# Side-chain requirements for a minibinder against a bacterial HPt domain-containing protein

The site on this bacterial HPt domain-containing protein posed a mixed chemical problem. Leucines and aromatic rings lay among serine, threonine, asparagine and lysine side chains, so a binder had to cover greasy surface without stranding polar groups away from water.

Target sequence: MRPSEYRQIIRDHLKSAYLLSDEKIDALLPGFLETLRSHLEDLEHVLNGSDMKAMNRRAGHTIKGALLNLGLKDLAAIALAIEKSCLDRKGRAEHAILVGKLKAEIEKII

Starting binder, a helical miniprotein of 70 residues: MKTIEENKKELKKLIKKYIKDPKARKKLEKMLDDPYMLKILIIFAEDAIAAGNDYEKMRKKMAYIAKNYN

Folding the sequences together gives this model.
């Protein structure tokens, strides 16, 4: 999906779901996107952590919620799949692929 | 300038005063712990004050998002 399409999806969602004016959205959006970047960084550290299951559940749930708050349902579905990963040997490889995919899409927005 | 905790305290008072539906109230109080939703609720309160303490518009907006928030 193109970067401009993501930003329009976010703006339309913030207007319809939260009744925000364009002025308020412009003021809020930089902070919302910085918080999203922070959640992505937390998710990227899961496979380096000492308690991968607990870290993944927290980081996956958190970034999924943030994506839904921004109206990014398709990206939230990827975050749900990440959250549900079993994190055995095969599951860790699939987790890395899904995180890489999600990261690539989020980087188009930021 | 108000701190995050001062904003939460003030929003809890406004929610208690103007939101009578217990389900809506519970959802709004959960939103105070969501950093995205907290900023939005602060905006609703600030707009009410700027409009001369017109909390009826704030109440309507809060009820709207509480109904649709999951």

Nothing was tested in the laboratory, and all structures and effects on binding were a model's predictions. Each design was built from the best design so far and compared with it, and swaps always refer to binder residues.

Design 1. Ile40Met was predicted to be strongly deleterious. In the starting binder, Ile40 on helix 3 sat against the target's Tyr18, Leu20 and Phe32, whereas the methionine variant could not be placed reliably. A branched, less flexible side chain may have fitted this hydrophobic cluster better, and isoleucine stayed.

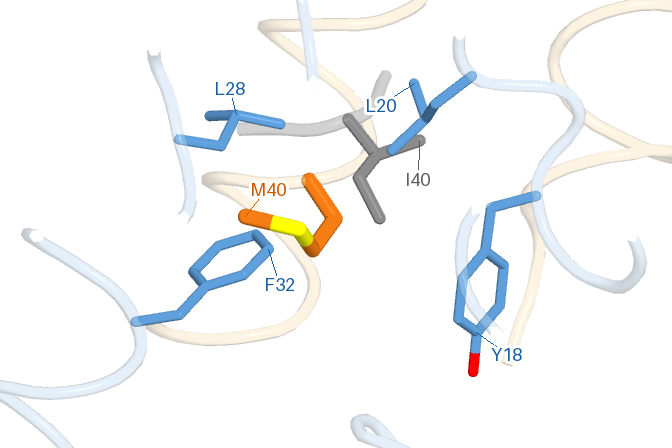
Ile40Met laid onto the earlier design's pose, with the old side chain gray, the new one orange and target Tyr18, Leu20, Leu28 and Phe32 blue. Dashes in these pictures mark polar contacts in a single prediction; some don't hold up in repeat predictions, and the text doesn't count them.

Design 2. Ala63Leu + Tyr64Gln + Ile65Ala, all on helix 4, was predicted to be beneficial. Position 63 made no lasting target contact in either form. Gln64 preserved the hydrogen bond to the backbone of target Ser16 and the contact with Leu19, but gave up Ala17. Ala65 still met target Tyr18, which binder Phe44 now reached too. The smaller residue at 65 may have let the rings approach, though no swap could be credited alone. All three were carried forward.

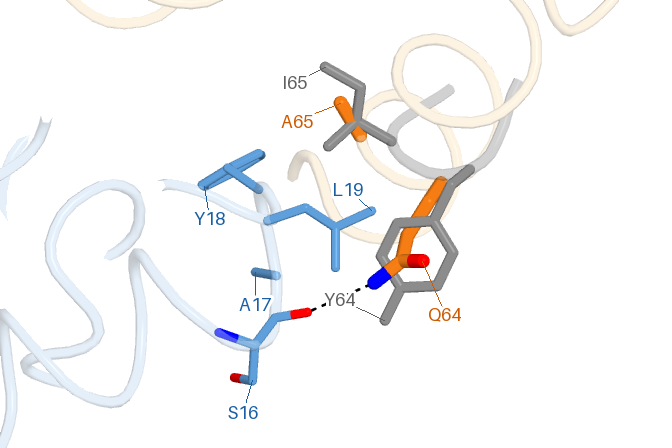
Tyr64Gln + Ile65Ala beside target Ser16, Ala17, Tyr18 and Leu19.

Design 3. Phe44Leu + Lys61Arg + Ala65Ile was predicted to destabilize the complex severely. Binder Phe44 and Ala65 had both rested on target Tyr18, while binder Lys61 grazed target Leu19. The variant had no dependable binding geometry, so disturbed packing around Tyr18 was only a possible cause. The set was dropped.

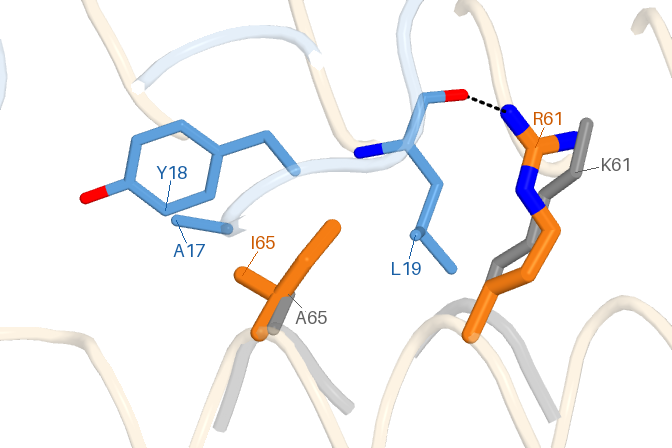
Lys61Arg + Ala65Ile with target Ala17, Tyr18 and Leu19.

Design 4. Tyr36Asp, on helix 3, was predicted to be advantageous. The tyrosine had covered target Phe32, Thr35, Ala66, Asn69 and Leu70 and hydrogen-bonded to the backbone of Phe32 and Leu36. Aspartate touched only Phe32 and Thr35, but formed a hydrogen bond with the latter. A carboxylate is a good partner for a threonine hydroxyl, which may have outweighed both the smaller footprint and the loss of binder Asp47's salt bridge to target Lys24. Asp36 was kept.

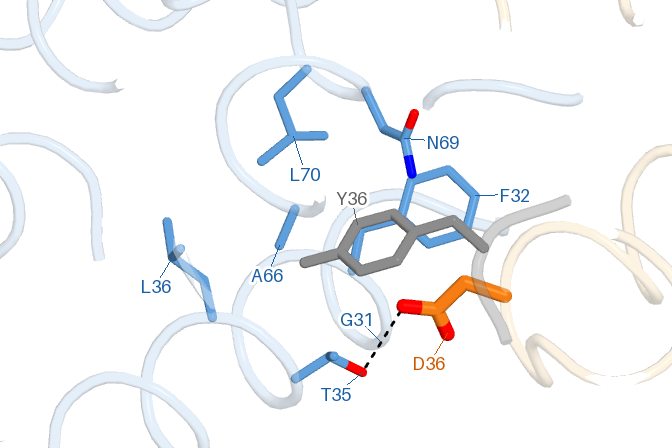
Tyr36Asp among target Phe32, Thr35, Leu36, Ala66, Asn69 and Leu70.

Design 5. Asp34His + Asp36Trp + Tyr69Arg was expected to hurt badly. Trp36 spread over target Phe32, Ala66, Asn69 and Leu70 but lacked the bond to Thr35. In the binder's loops, position 34 still only brushed target Asn69, while Arg69 hydrogen-bonded to it where tyrosine had simply packed. Losing the Thr35 bond was a plausible cost, inseparable here from the other swaps.

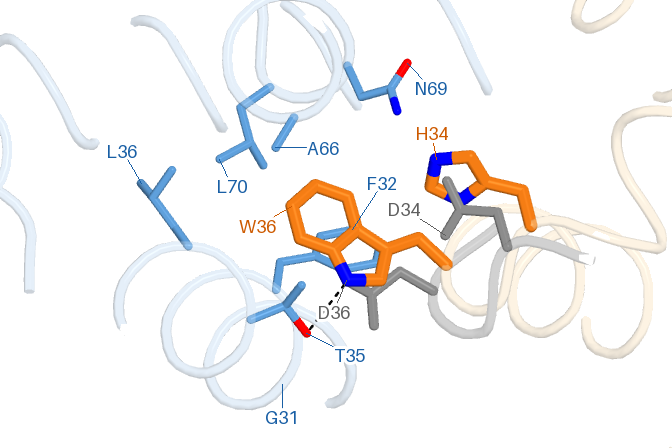
Asp34His + Asp36Trp near target Phe32, Thr35, Ala66, Asn69 and Leu70.

Design 6. Asp36Val was predicted to be highly damaging. Valine retained contact with target Phe32 but lost both the packing and the hydrogen bond at Thr35. As a single swap, it supported the inference that this position benefited from a polar partner for the threonine.

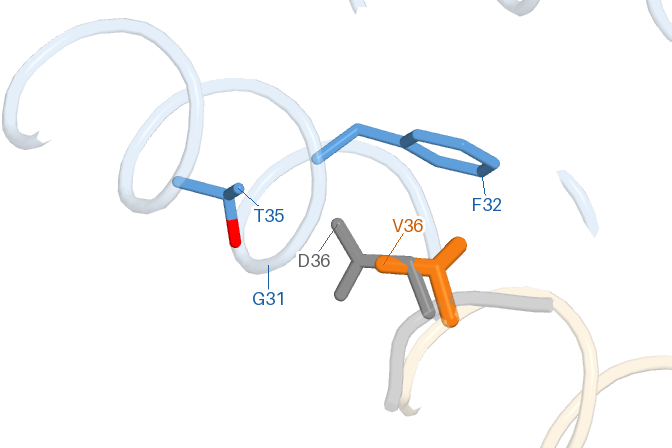
Asp36Val with target Gly31, Phe32 and Thr35.

Design 7. For Gln64Met, the predicted effect was neutral. Methionine stayed against target Leu19 without glutamine's hydrogen bond to the Ser16 backbone. Either that bond contributed little or a greasier contact with the leucine made up for it. The best design so far retained Gln64.

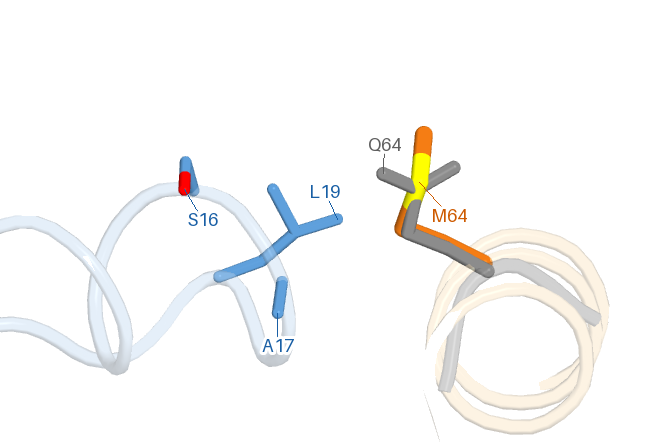
Gln64Met beside target Ser16, Ala17 and Leu19.

Design 8. Phe44Tyr, on helix 3, was predicted to stabilize the complex. Phenylalanine had leaned on target Tyr18, whereas tyrosine hydrogen-bonded to that residue's backbone. Binder Met31 on helix 2 also came into contact with Tyr18, and binder Ile43 left target Leu20. The added hydroxyl probably helped by satisfying a main-chain polar group beside the hydrophobic patch. This became the best design so far.

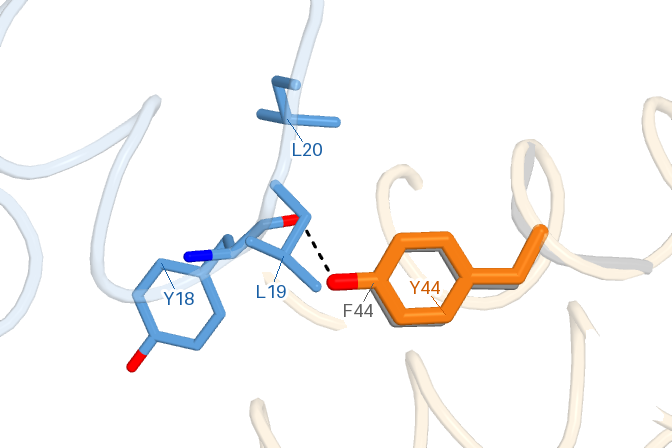
Phe44Tyr with target Tyr18, Leu19 and Leu20.

Design 9. Asp34His + Ile43Tyr + Asn68Leu was predicted to be strongly deleterious. His34 gave up aspartate's hydrogen bond to target Asn69 and only skimmed Thr35. Tyr43 kept target Lys24 but exchanged Leu28 for Leu20, and binder position 68 stayed on target Ala17. Binder Gln64 and Asn70 gained hydrogen bonds, while binder Met31 and Asp36 lost packing on target Tyr18 and Thr35, respectively. The changes were too scattered to single out a cause.

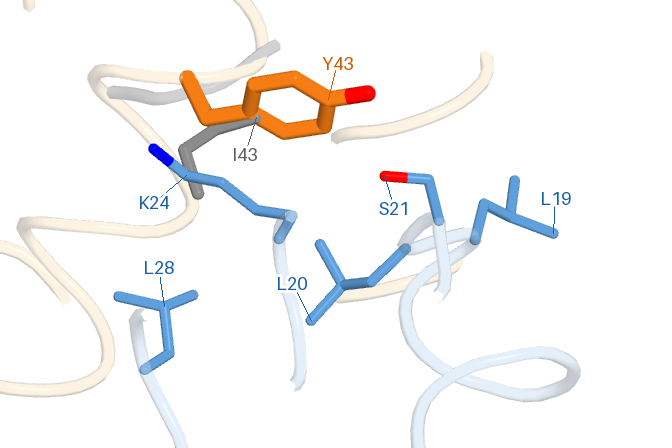
Ile43Tyr among target Leu19, Leu20, Ser21, Lys24 and Leu28.

Design 10. Met31Trp + Asp36Ser + Gln64Arg was expected to hurt greatly. Trp31 hardly reached target Tyr18, where methionine had packed, and Ser36 held target Phe32 but not Thr35. Arg64 reproduced glutamine's contacts. Hydrophobic contacts shifted along helix 3, and binder Asp34 and Met37 both let go of target Asn69. Serine's hydroxyl did not replace the aspartate's bond, although its share of the penalty was unknown.

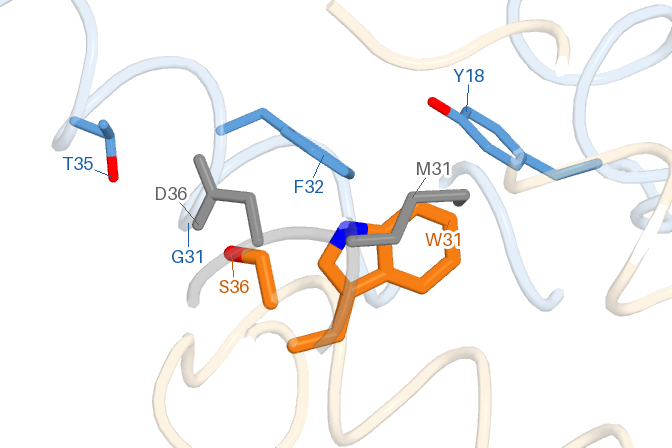
Met31Trp + Asp36Ser with target Tyr18, Gly31, Phe32 and Thr35.

Design 11. Lys39Phe, on helix 3, was predicted to be damaging. Both side chains lay against target Leu28, so the ring found no new partner. Binder Tyr69 and Asn70 gained contacts with target Asn69, but binder Asp34 lost its bond there and Met31 left target Tyr18. Lysine's flexible carbon chain may have covered the leucine well enough while leaving its charge in water.

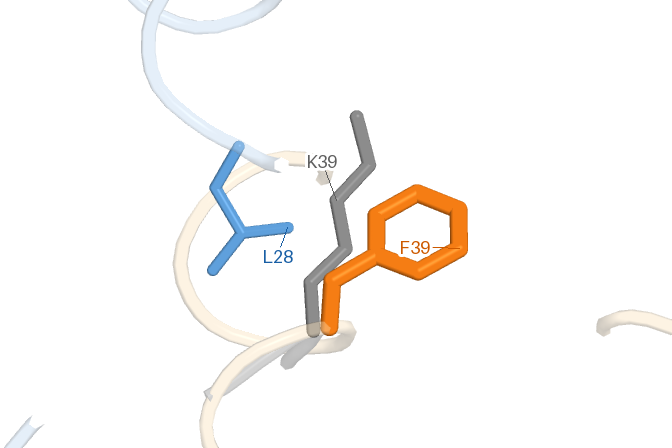
Lys39Phe next to target Leu28.

Design 12. Tyr69Trp, in the binder's terminal loop, was predicted to be tolerated, with no net gain. Tyrosine had only grazed target Tyr18 and Asn69, and tryptophan hydrogen-bonded to the latter. Binder Met31 lost its contact with target Tyr18, perhaps offsetting the new bond. The swap was not adopted.

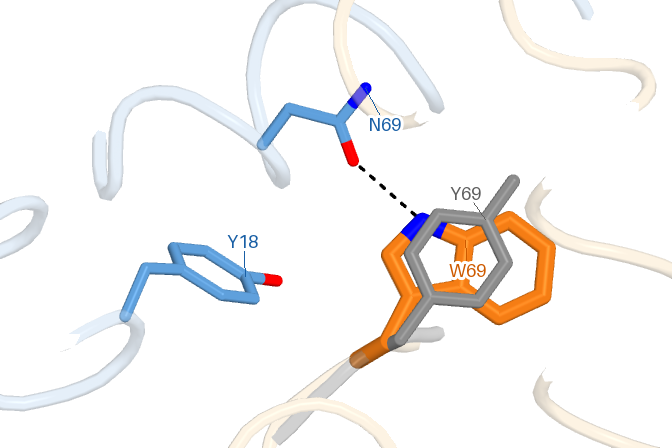
Tyr69Trp near target Tyr18 and Asn69.

Design 13. Met37Val + Lys39Trp + Asn70Trp was predicted to destabilize the complex greatly. Met37 on helix 3 had spanned target Tyr18 and Asn69, but the shorter valine reached only Asn69. Trp39 remained on target Leu28, and Trp70 remained on target Leu68 while bonding to Asn69 through its own backbone. Binder Met31 and Asp34 lost their holds on target Tyr18 and Asn69. Thinner coverage of Tyr18 may have contributed, as may the ring at 39, given design 11.

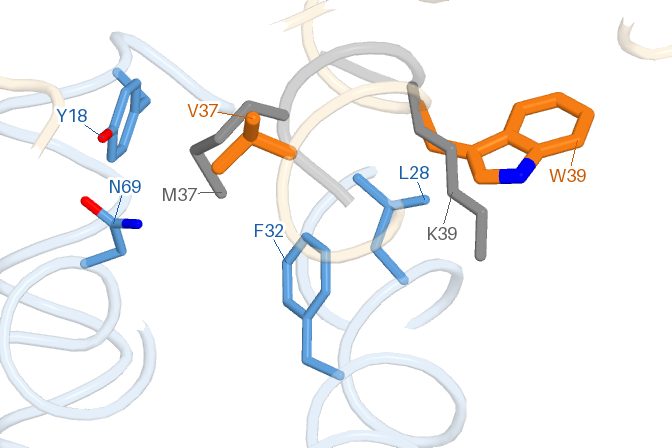
Met37Val + Lys39Trp with target Tyr18, Leu28, Phe32 and Asn69.

Design 14. Ala65Tyr was predicted to be highly deleterious. Like alanine, the new ring touched target Tyr18, and it also hydrogen-bonded to that residue's backbone, but binder Tyr44 lost its own bond there. Further backbone bonds involving binder Gln64 and Asn68 did not compensate. Bulk at 65 seemed to disrupt the fit around Tyr18.

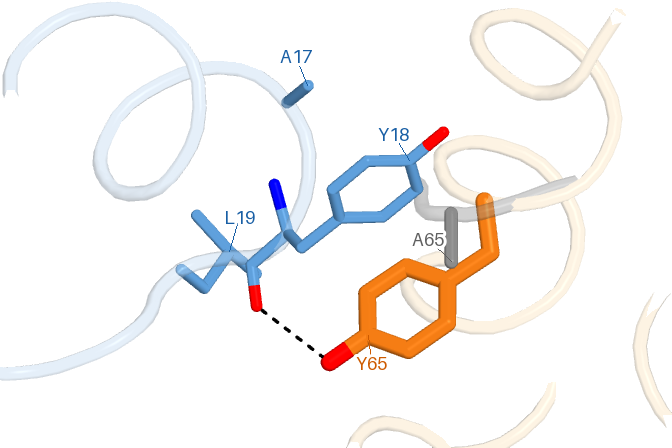
Ala65Tyr beside target Ala17, Tyr18 and Leu19.

Design 15. With Ala65Arg, the predicted effect was severely damaging. Arginine maintained contact with target Tyr18 and added a hydrogen bond to Asn69, while binder Met31 and Asn68 came away from target Tyr18 and Ala17. Two chemically different large residues had now fared poorly here, suggesting that helix 4 needed a small one to sit close.

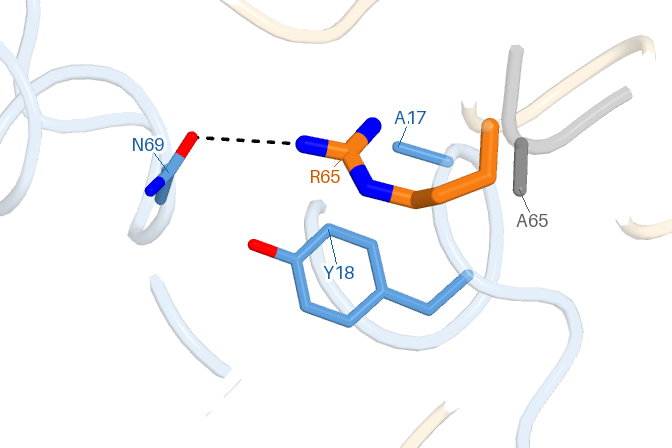
Ala65Arg with target Ala17, Tyr18 and Asn69.

Design 16. Lys23Glu, on helix 2, was predicted to be neutral. Neither side chain had a persistent contact with the target, which probably explained why reversing the charge mattered so little. Lysine stayed.

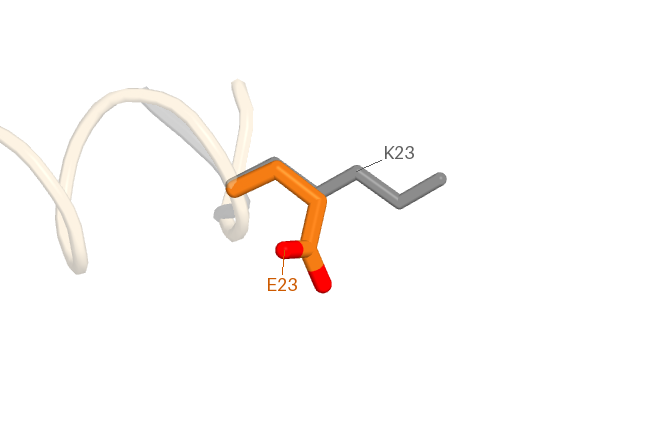
Lys23Glu, with no target residue close enough to be drawn.

Design 17. Asp47Tyr, on helix 3, was expected to hurt severely. Aspartate had made only a marginal contact with target Lys24, and the variant yielded no trustworthy placement. A negative charge near that lysine may have been useful, but the contacts did not explain so large an effect.

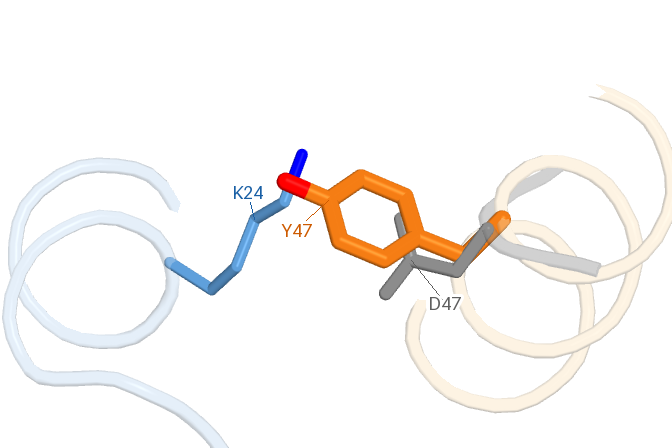
Asp47Tyr laid onto the earlier design's pose, with target Lys24.

Design 18. Tyr69Ile was predicted to be deleterious. Isoleucine kept a faint contact with target Tyr18 but none with Asn69. Binder Asn68 gained a bond to the backbone of target Ala17, and binder Met31 left target Tyr18. That loss had been tolerated in design 12, so the absence of a ring with a polar group at binder position 69 seemed a likelier cause.

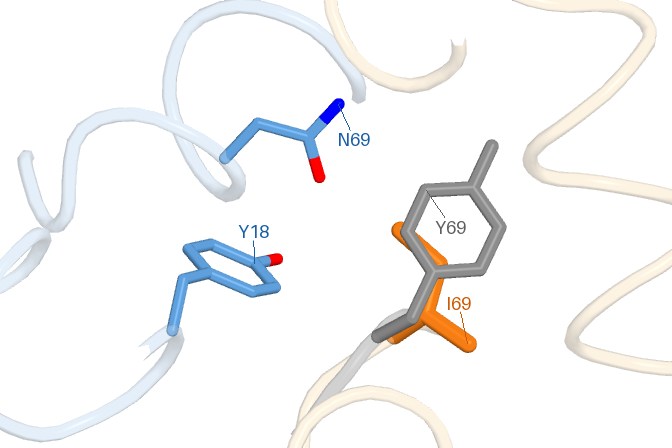
Tyr69Ile near target Tyr18 and Asn69.

The best design overall was design 8, carrying Tyr36Asp + Phe44Tyr + Ala63Leu + Tyr64Gln + Ile65Ala. It was predicted to bind far better than the start, and its interface was modelled with confidence.

Final sequence: MKTIEENKKELKKLIKKYIKDPKARKKLEKMLDDPDMLKILIIYAEDAIAAGNDYEKMRKKMLQAAKNYN

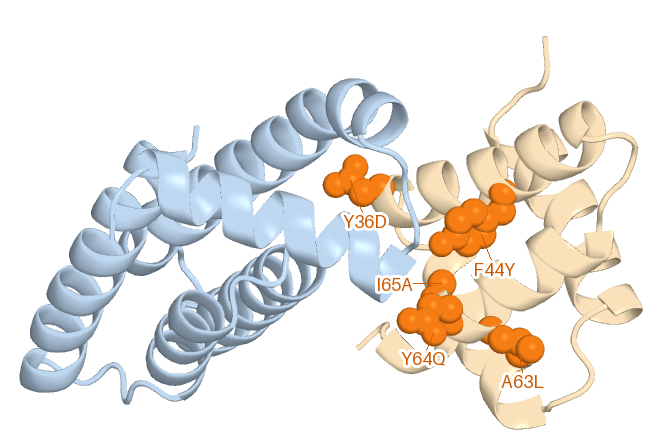
The whole final complex, with the target pale blue, the binder pale orange and side chains that differ from the start as orange spheres.

The predictions favored a binder that enclosed target Tyr18 with Met31, Met37, Ile40 and a small Ala65, with the branched Ile40 also engaging target Leu20 and Phe32. Around this core, single swaps supported two polar anchors: aspartate at 36 for target Thr35, and tyrosine at 44 for the Tyr18 backbone. Binder Lys39 and Ile43 covered target Leu28 with aliphatic carbon, and binder Asp34 bonded to target Asn69. Binder Lys61 and Gln64 lay on target Leu19, with methionine an acceptable alternative at 64. Binder position 69 accepted tyrosine or tryptophan.

The predictions disfavored methionine at 40, valine at 36, large residues at 65, phenylalanine at 39, tyrosine at 47 and isoleucine at 69. Extra bulk or hydrogen bonds did not reliably help, and the favored arrangement was a close fit around target Tyr18 with both polar anchors intact.